# Side-chain swaps in a minibinder against an ArnR1-like winged helix-turn-helix protein

The surface covered by the binder ran along one target helix and onto the neighboring strands and loop, with nonpolar side chains in the middle and charged ones at the edges. The target was an ArnR1-like winged helix-turn-helix domain-containing protein from a Candidatus Helarchaeota archaeon, possibly just one domain of it. All structures and all gains or losses in binding were computed, and none was checked by experiment.

Target sequence: MKGSIWNPTPLKNLILYALVRNKGVVLDAELLRLLQKDYSDLSESKLFQTLMQLEVPGLIHISRITKNKNRIELTRNGKELFKKMIK

Starting binder sequence: DREPLDDEELRELRRRLEELVEEYDDRLRRRLRGLDPRDAREFRRMLRRLKRLVIRFAKESREGFTPEEVERIFADVLELALEVFIRRVRRERR

Structure prediction before any mutation:
Amino acid sequence: MKGSIWNPTPLKNLILYALVRNKGVVLDAELLRLLQKDYSDLSESKLFQTLMQLEVPGLIHISRITKNKNRIELTRNGKELFKKMIK
Amino acid sequence: DREPLDDEELRELRRRLEELVEEYDDRLRRRLRGLDPRDAREFRRMLRRLKRLVIRFAKESREGFTPEEVERIFADVLELALEVFIRRVRRERR
Repeated sequence: MKGSIWNPTPLKNLILYALVRNKGVVLDAELLRLLQKDYSDLSESKLFQTLMQLEVPGLIHISRITKNKNRIELTRNGKELFKKMIK
Repeated sequence: DREPLDDEELRELRRRLEELVEEYDDRLRRRLRGLDPRDAREFRRMLRRLKRLVIRFAKESREGFTPEEVERIFADVLELALEVFIRRVRRERR
């Protein structure tokens, strides 16, 4: 059975939290390293898939810096969603 | 395990992902009557951006992916994109 279309998972919450703690911007490799502290088995593939799922509703913005280096930025909508989650 | 897609595989993958873009573009038209052309263009731009992102990830990833894995990831993302977009349009009443 499929889950809901928008269902925040612990990984999505951890990504938003990591972005907030790092002034709204991190590199994808740095984000992977930070999250692997809590999700030791987290793969590059799973992180990317989840980042795309956050970008689709406009909660983050992914931009390329160079090969294998992407900038992950928290948007205003992403900040608002995070504030609602911590209430 | 990290063998990248060769040029032929990448061309075939791009073609299959474009077919998915066309399929989801058609699904949007079927789900929303009277779709404003501006919304249709915006949706297609979003799908093509997502296609570009997944292709770039597949080309540059050190983990290596089969074309089937990339296609599955893209289809899942397109499904989310369709639902998010439909909800947005219905809420905004364009």

The 94-residue binder used its second and third helices and the loop between them. At the outset, its L50, V54, F57, V77 and L80 covered the stripe formed by target F48, M52 and V56. Binder R49 paired with target E55, and binder E60 with target R64. Each variant was built from the working design, the best found up to that point, and compared with it. Every swap was in the binder.

## Variant 1

E60→R, F65→E, V77→P and L80→W left predicted affinity about the same, and none was kept. Binder position 60 traded its salt bridge to target R64 for bridges to target D28 and E44, while W80 added a hydrogen bond to the target Q53 backbone. Binder S61 and R62 lost their bonds to target E44, so gains and losses may have canceled.

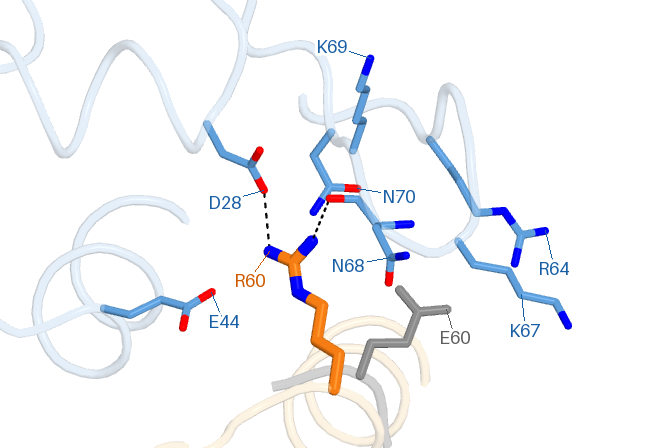
E60→R near target D28, E44, R64 and N68, with the old side chain in gray, the new one in orange and target residues in blue. In every panel, a dashed line is a polar contact in that particular model; the text counts only contacts that most of the models share.

## Variant 2

A40→L with L53→M gave a better predicted binder, which became the working design. In helix 2, binder L53 had only grazed the target, whereas M53 settled against target M52, E55 and I62. The longer, flexible methionine probably reached this patch more easily. Position 40 made no lasting contact in either form, although an indirect contribution could not be excluded.

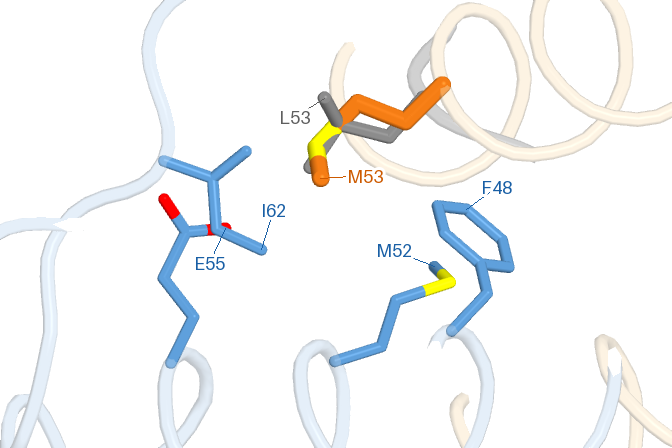
L53→M with target F48, M52, E55 and I62.

## Variant 3

Predicted affinity fell with L50→M, E60→A, I73→T and L80→V, and the variant was dropped. Binder positions 50, 73 and 80 kept their partners. Alanine at 60, however, gave up the salt bridge to target R64 and the hydrogen bond to the target N68 backbone, a plausible source of the decline.

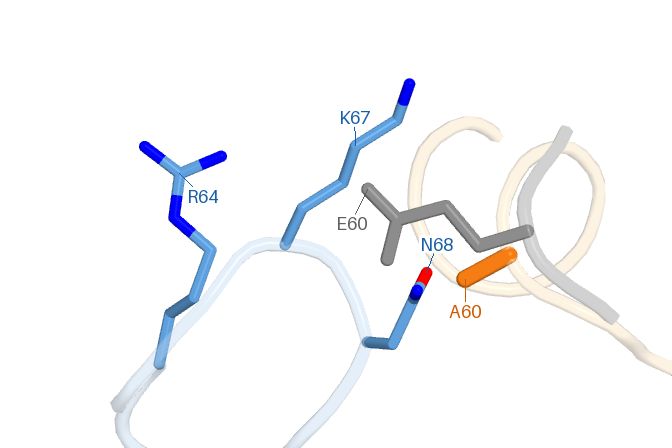
E60→A with target R64, K67 and N68.

## Variant 4

The combination of L50→I, G64→N and F74→A was computed to be favorable and was carried forward. Binder I50 stayed against target M52 but no longer reached V56, and positions 64 and 74 had no persistent target contact before or after. Elsewhere, binder M53 gained contact with target F48, and binder D76 hydrogen-bonded to target Q53. The helices may have seated differently, but no single swap could be credited.

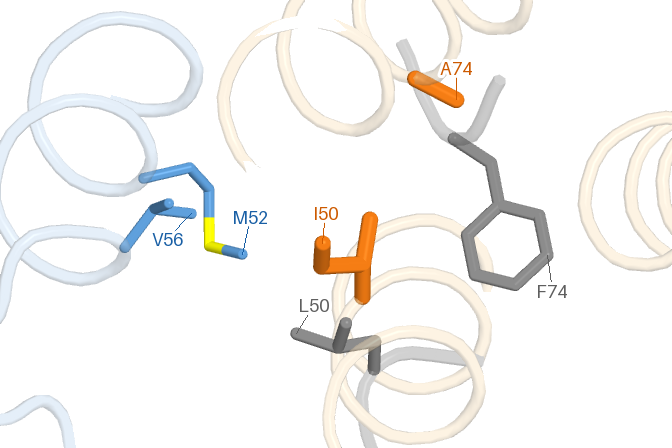
L50→I and F74→A, with target M52 and V56.

## Variant 5

R56→Y and A81→S produced a much poorer predicted binder and were discarded. Tyrosine at binder position 56 still lay against target R64, now without a competing positive charge, and S81 made closer contact with target V56. Neither change explained so large a drop. More distant losses may have mattered: binder D76 lost its bond to target Q53, and binder L80 and V84 lost contact with target I5.

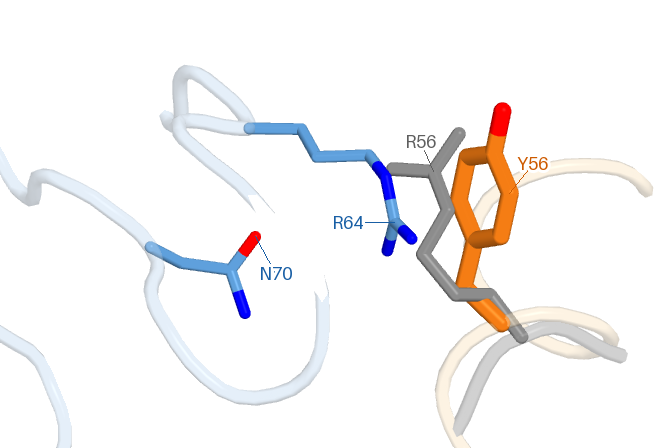
R56→Y with target R64 and N70.

## Variant 6

With V77→K and R87→K, predicted affinity fell sharply, and neither swap was retained. The binder could not be placed reliably, so only the old contacts offered clues. In helix 3, V77 had rested against target M52, and R87 against target I5. A charge in the nonpolar center seemed the likelier problem, although the two swaps were not separated.

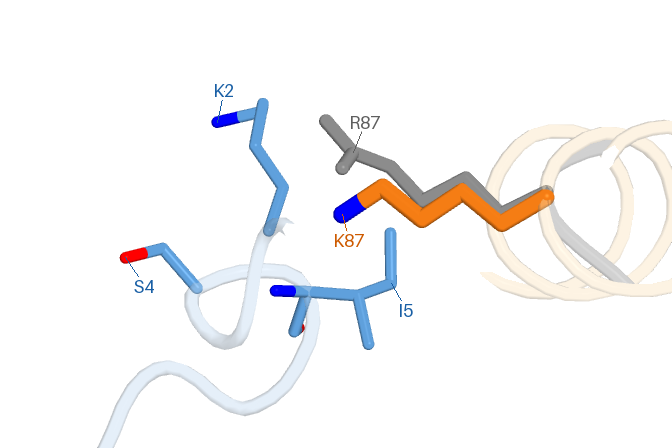
R87→K overlaid on the earlier design's pose, with target K2, S4 and I5.

## Variant 7

Predicted affinity rose with R33→G, R56→E, F65→P and T66→S, and all four entered the working design. Binder R56 had held a positive charge beside target R64. Glutamate preserved the contact and replaced that repulsion with a salt bridge. This was the most direct explanation, since the other swaps lay in loops with little or no target contact, but it was not tested alone.

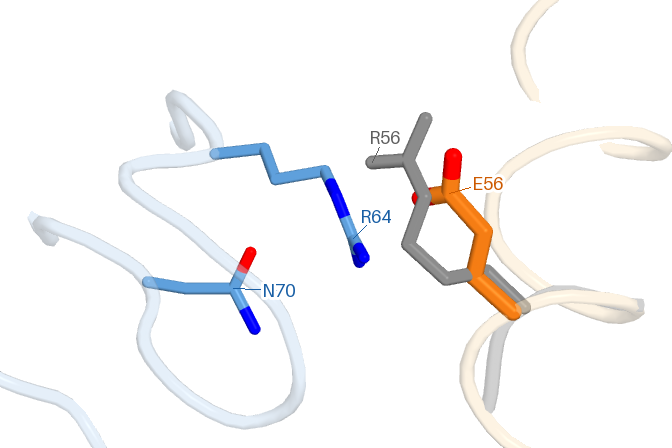
R56→E with target R64 and N70.

## Variant 8

E56→F, S61→D, I73→F and V84→A were computed to be strongly unfavorable and were rejected. No dependable pose emerged. Phenylalanine at 56 could not form the salt bridge to target R64, and aspartate put a negative charge where binder S61 had bonded to target E44. The larger F73 may have crowded target S45, F48 and Q49, while A84 offered less cover for target V56 and P57.

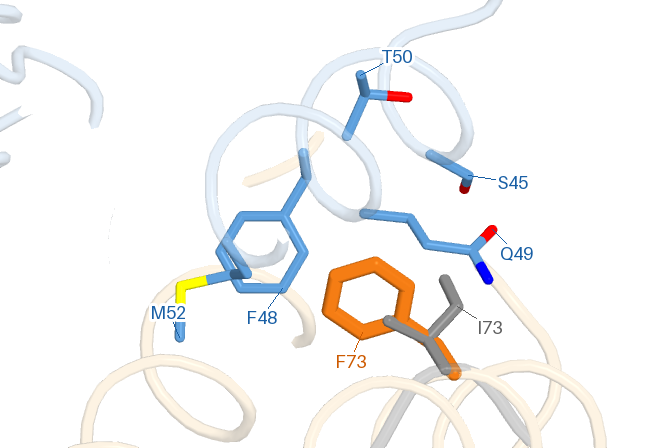
I73→F overlaid on the earlier design's pose, with target S45, F48, Q49 and M52.

## Variant 9

M53→G, E69→R and R72→M had little effect on predicted affinity, so the working design stood. Glycine gave up the contacts with target M52 and I62, which suggested that binder M53 was dispensable in this setting. Binder position 69 hydrogen-bonded to target S45 with either charge, and position 72 remained clear of the target.

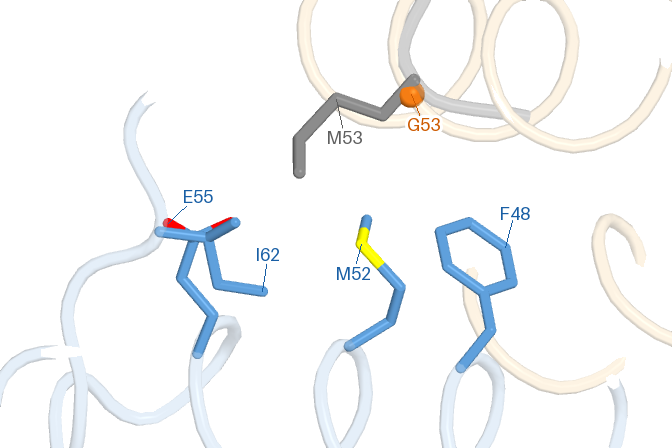
M53→G with target F48, M52, E55 and I62.

## Variant 10

The variant carrying R49→L, E60→D, E69→Q and D76→N was a far poorer predicted binder and was set aside. Its placement was too uncertain to assign contacts. The original binder residues had all made polar links to the target: R49 to E55 and I62, E60 to R64 and N68, E69 to S45, and D76 to Q49 and Q53. Disturbing them together may have been too costly.

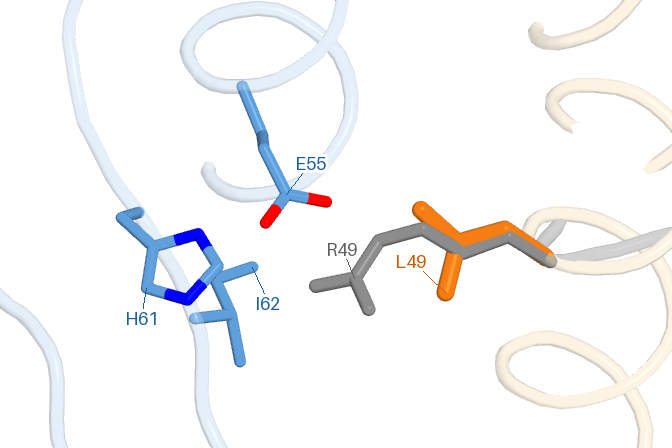
R49→L overlaid on the earlier design's pose, with target E55, H61 and I62.

## Variant 11

M53→Y, E56→T, S61→R and L80→F lowered predicted affinity steeply and were not adopted. Binder Y53 added hydrogen bonds to target E55 and the I62 backbone, and F80 kept leucine's partners. However, T56 lost the salt bridge to target R64, and R61 lost the bond to target E44 despite its complementary charge. These losses may have outweighed the new bonds.

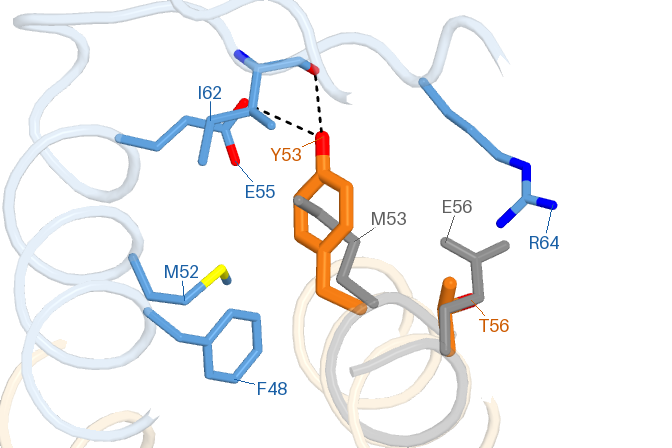
M53→Y and E56→T, with target M52, E55, I62 and R64.

## Variant 12

R49→Q together with A81→G was computed to be roughly neutral, and the working design was unchanged. Binder position 49 lost its salt bridge to target E55 and its bond to the I62 backbone, while position 81 remained marginal. Either the arginine contributed little, or a new bridge between binder R62 and target E44 compensated.

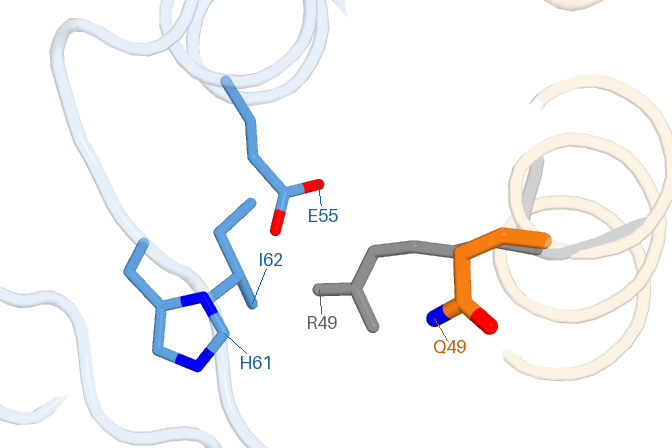
R49→Q with target E55, H61 and I62.

## Variant 13

Predicted affinity held about level after E60→D and R72→K, which were not taken forward. The shorter acid at binder position 60 lost contact with target K67, but still paired with R64, and its backbone bonded to N68. Position 72 stayed off the interface. Retaining the charge pair apparently sufficed, and E60→D alone was unlikely to explain variant 10.

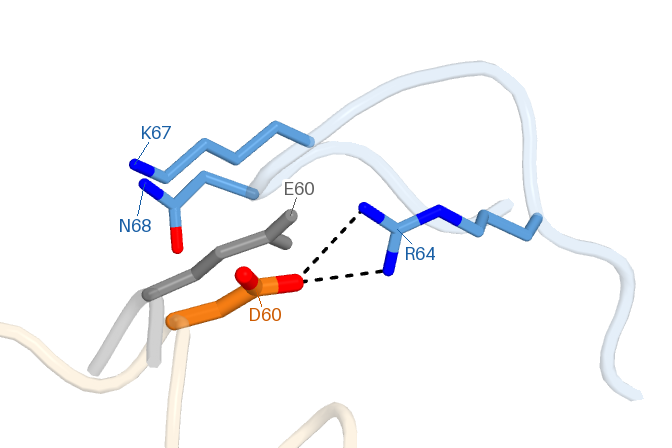
E60→D with target R64, K67 and N68.

## Variant 14

E60→L, S61→N, P65→S and R72→Q were together computed to be unfavorable and were dropped. Binder L60 touched target K67 but lost the links to R64 and N68. In the adjoining loop, N61 no longer bonded to target E44, and the hydrogen bonds from binder R62 and E63 to that residue also disappeared. This end of the interface had probably loosened.

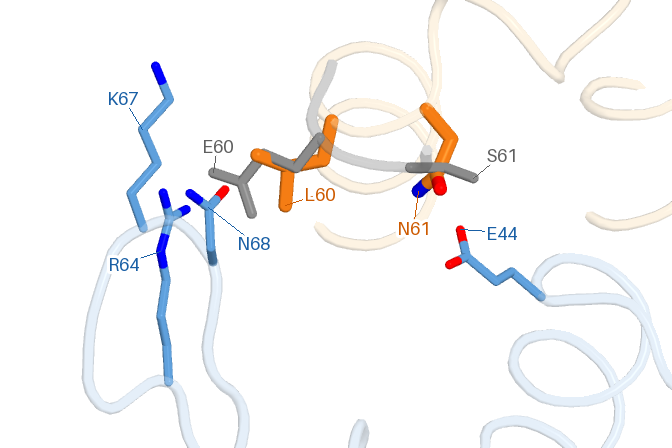
E60→L and S61→N, with target E44, R64, K67 and N68.

## Variant 15

M53→Y, E60→D and I73→T yielded a poorer predicted binder, which was not kept. Binder Y53 again bonded to target E55 and I62, but R49 lost its own bond to I62, and I50 lost contact with target M52. D60 remained paired with target R64. The small, polar T73 touched only target F48, giving up S45 and Q49. Either tyrosine's bulk or this reduced coverage could have been responsible.

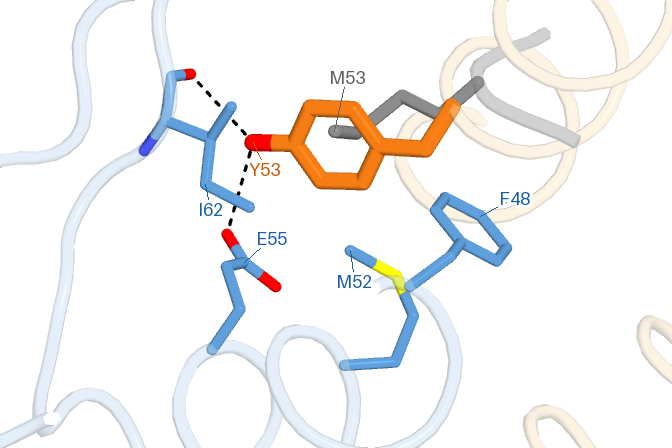
M53→Y with target F48, M52, E55 and I62.

## Variant 16

Predicted affinity declined with E60→P and L80→F, and the working design stayed. Binder F80 covered target Q53 and V56, as leucine had. Proline removed the salt bridge to target R64 and may have distorted the end of helix 2, since binder S61 and R62 also lost their bonds to target E44.

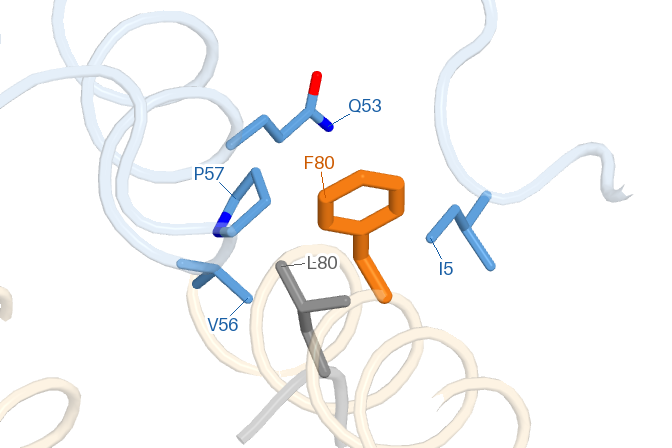
L80→F with target I5, Q53, V56 and P57.

## Variant 17

I50→P, E69→L and I73→V made a poorer predicted binder and were rejected. Binder P50 still met target M52, though proline tends to strain a helix. L69 could not hydrogen-bond to target S45, and the shorter V73 no longer reached it. Binder D76 also lost its bonds to target Q49 and Q53, suggesting that helix 3 was less well seated.

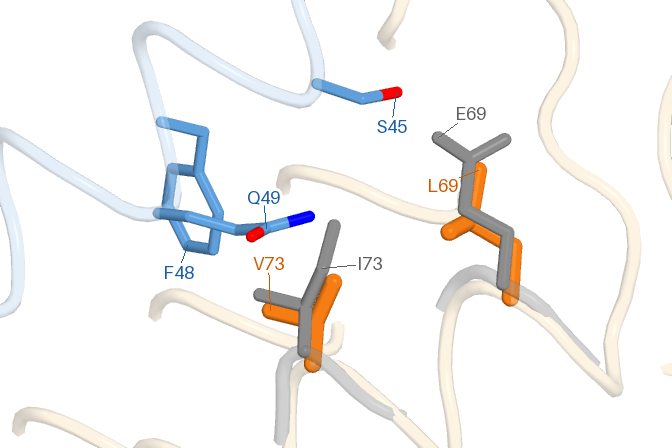
I73→V and E69→L, with target S45, F48 and Q49.

## The final design and what the target wants

Variant 7 was the best overall. It was a far better predicted binder than the starting design, with a confidently modeled interface. It carried R33→G, A40→L, L50→I, L53→M, R56→E, G64→N, F65→P, T66→S and F74→A.

Final binder sequence: DREPLDDEELRELRRRLEELVEEYDDRLRRRLGGLDPRDLREFRRMLRRIKRMVIEFAKESRENPSPEEVERIAADVLELALEVFIRRVRRERR

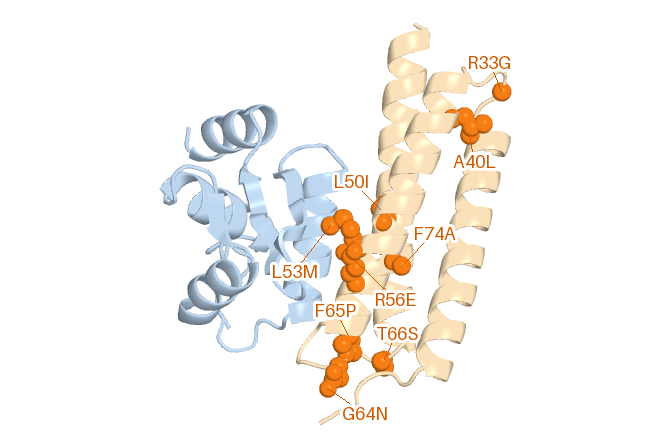
The whole final complex, with the target in pale blue, the binder in pale orange and side chains that differ from the start as orange spheres.

Because swaps always came in groups, preferences at single positions remained inferences. The predictions favored nonpolar cover over target F48, M52, V56 and P57, supplied by binder I50, M53, V54, F57, I73, V77, L80 and V84. Every variant that replaced I73 had lower predicted affinity, whereas glycine at 53 was tolerated.

Around this center, the predictions favored acids facing target R64: glutamate at binder position 56, and glutamate or aspartate at 60. Arginine at 60 was tolerated when it found acidic partners instead. They also favored the small S61 beside target E44, a hydrogen-bonding side chain at 69 for target S45, and D76 facing target Q49 and Q53. The bridge from binder R49 to target E55 appeared less essential.

The changes to avoid, judging by the variants with lower predicted affinity, were uncharged replacements at binder positions 56 and 60, lysine at 77, tyrosine at 53, larger side chains at 61, and proline at 50.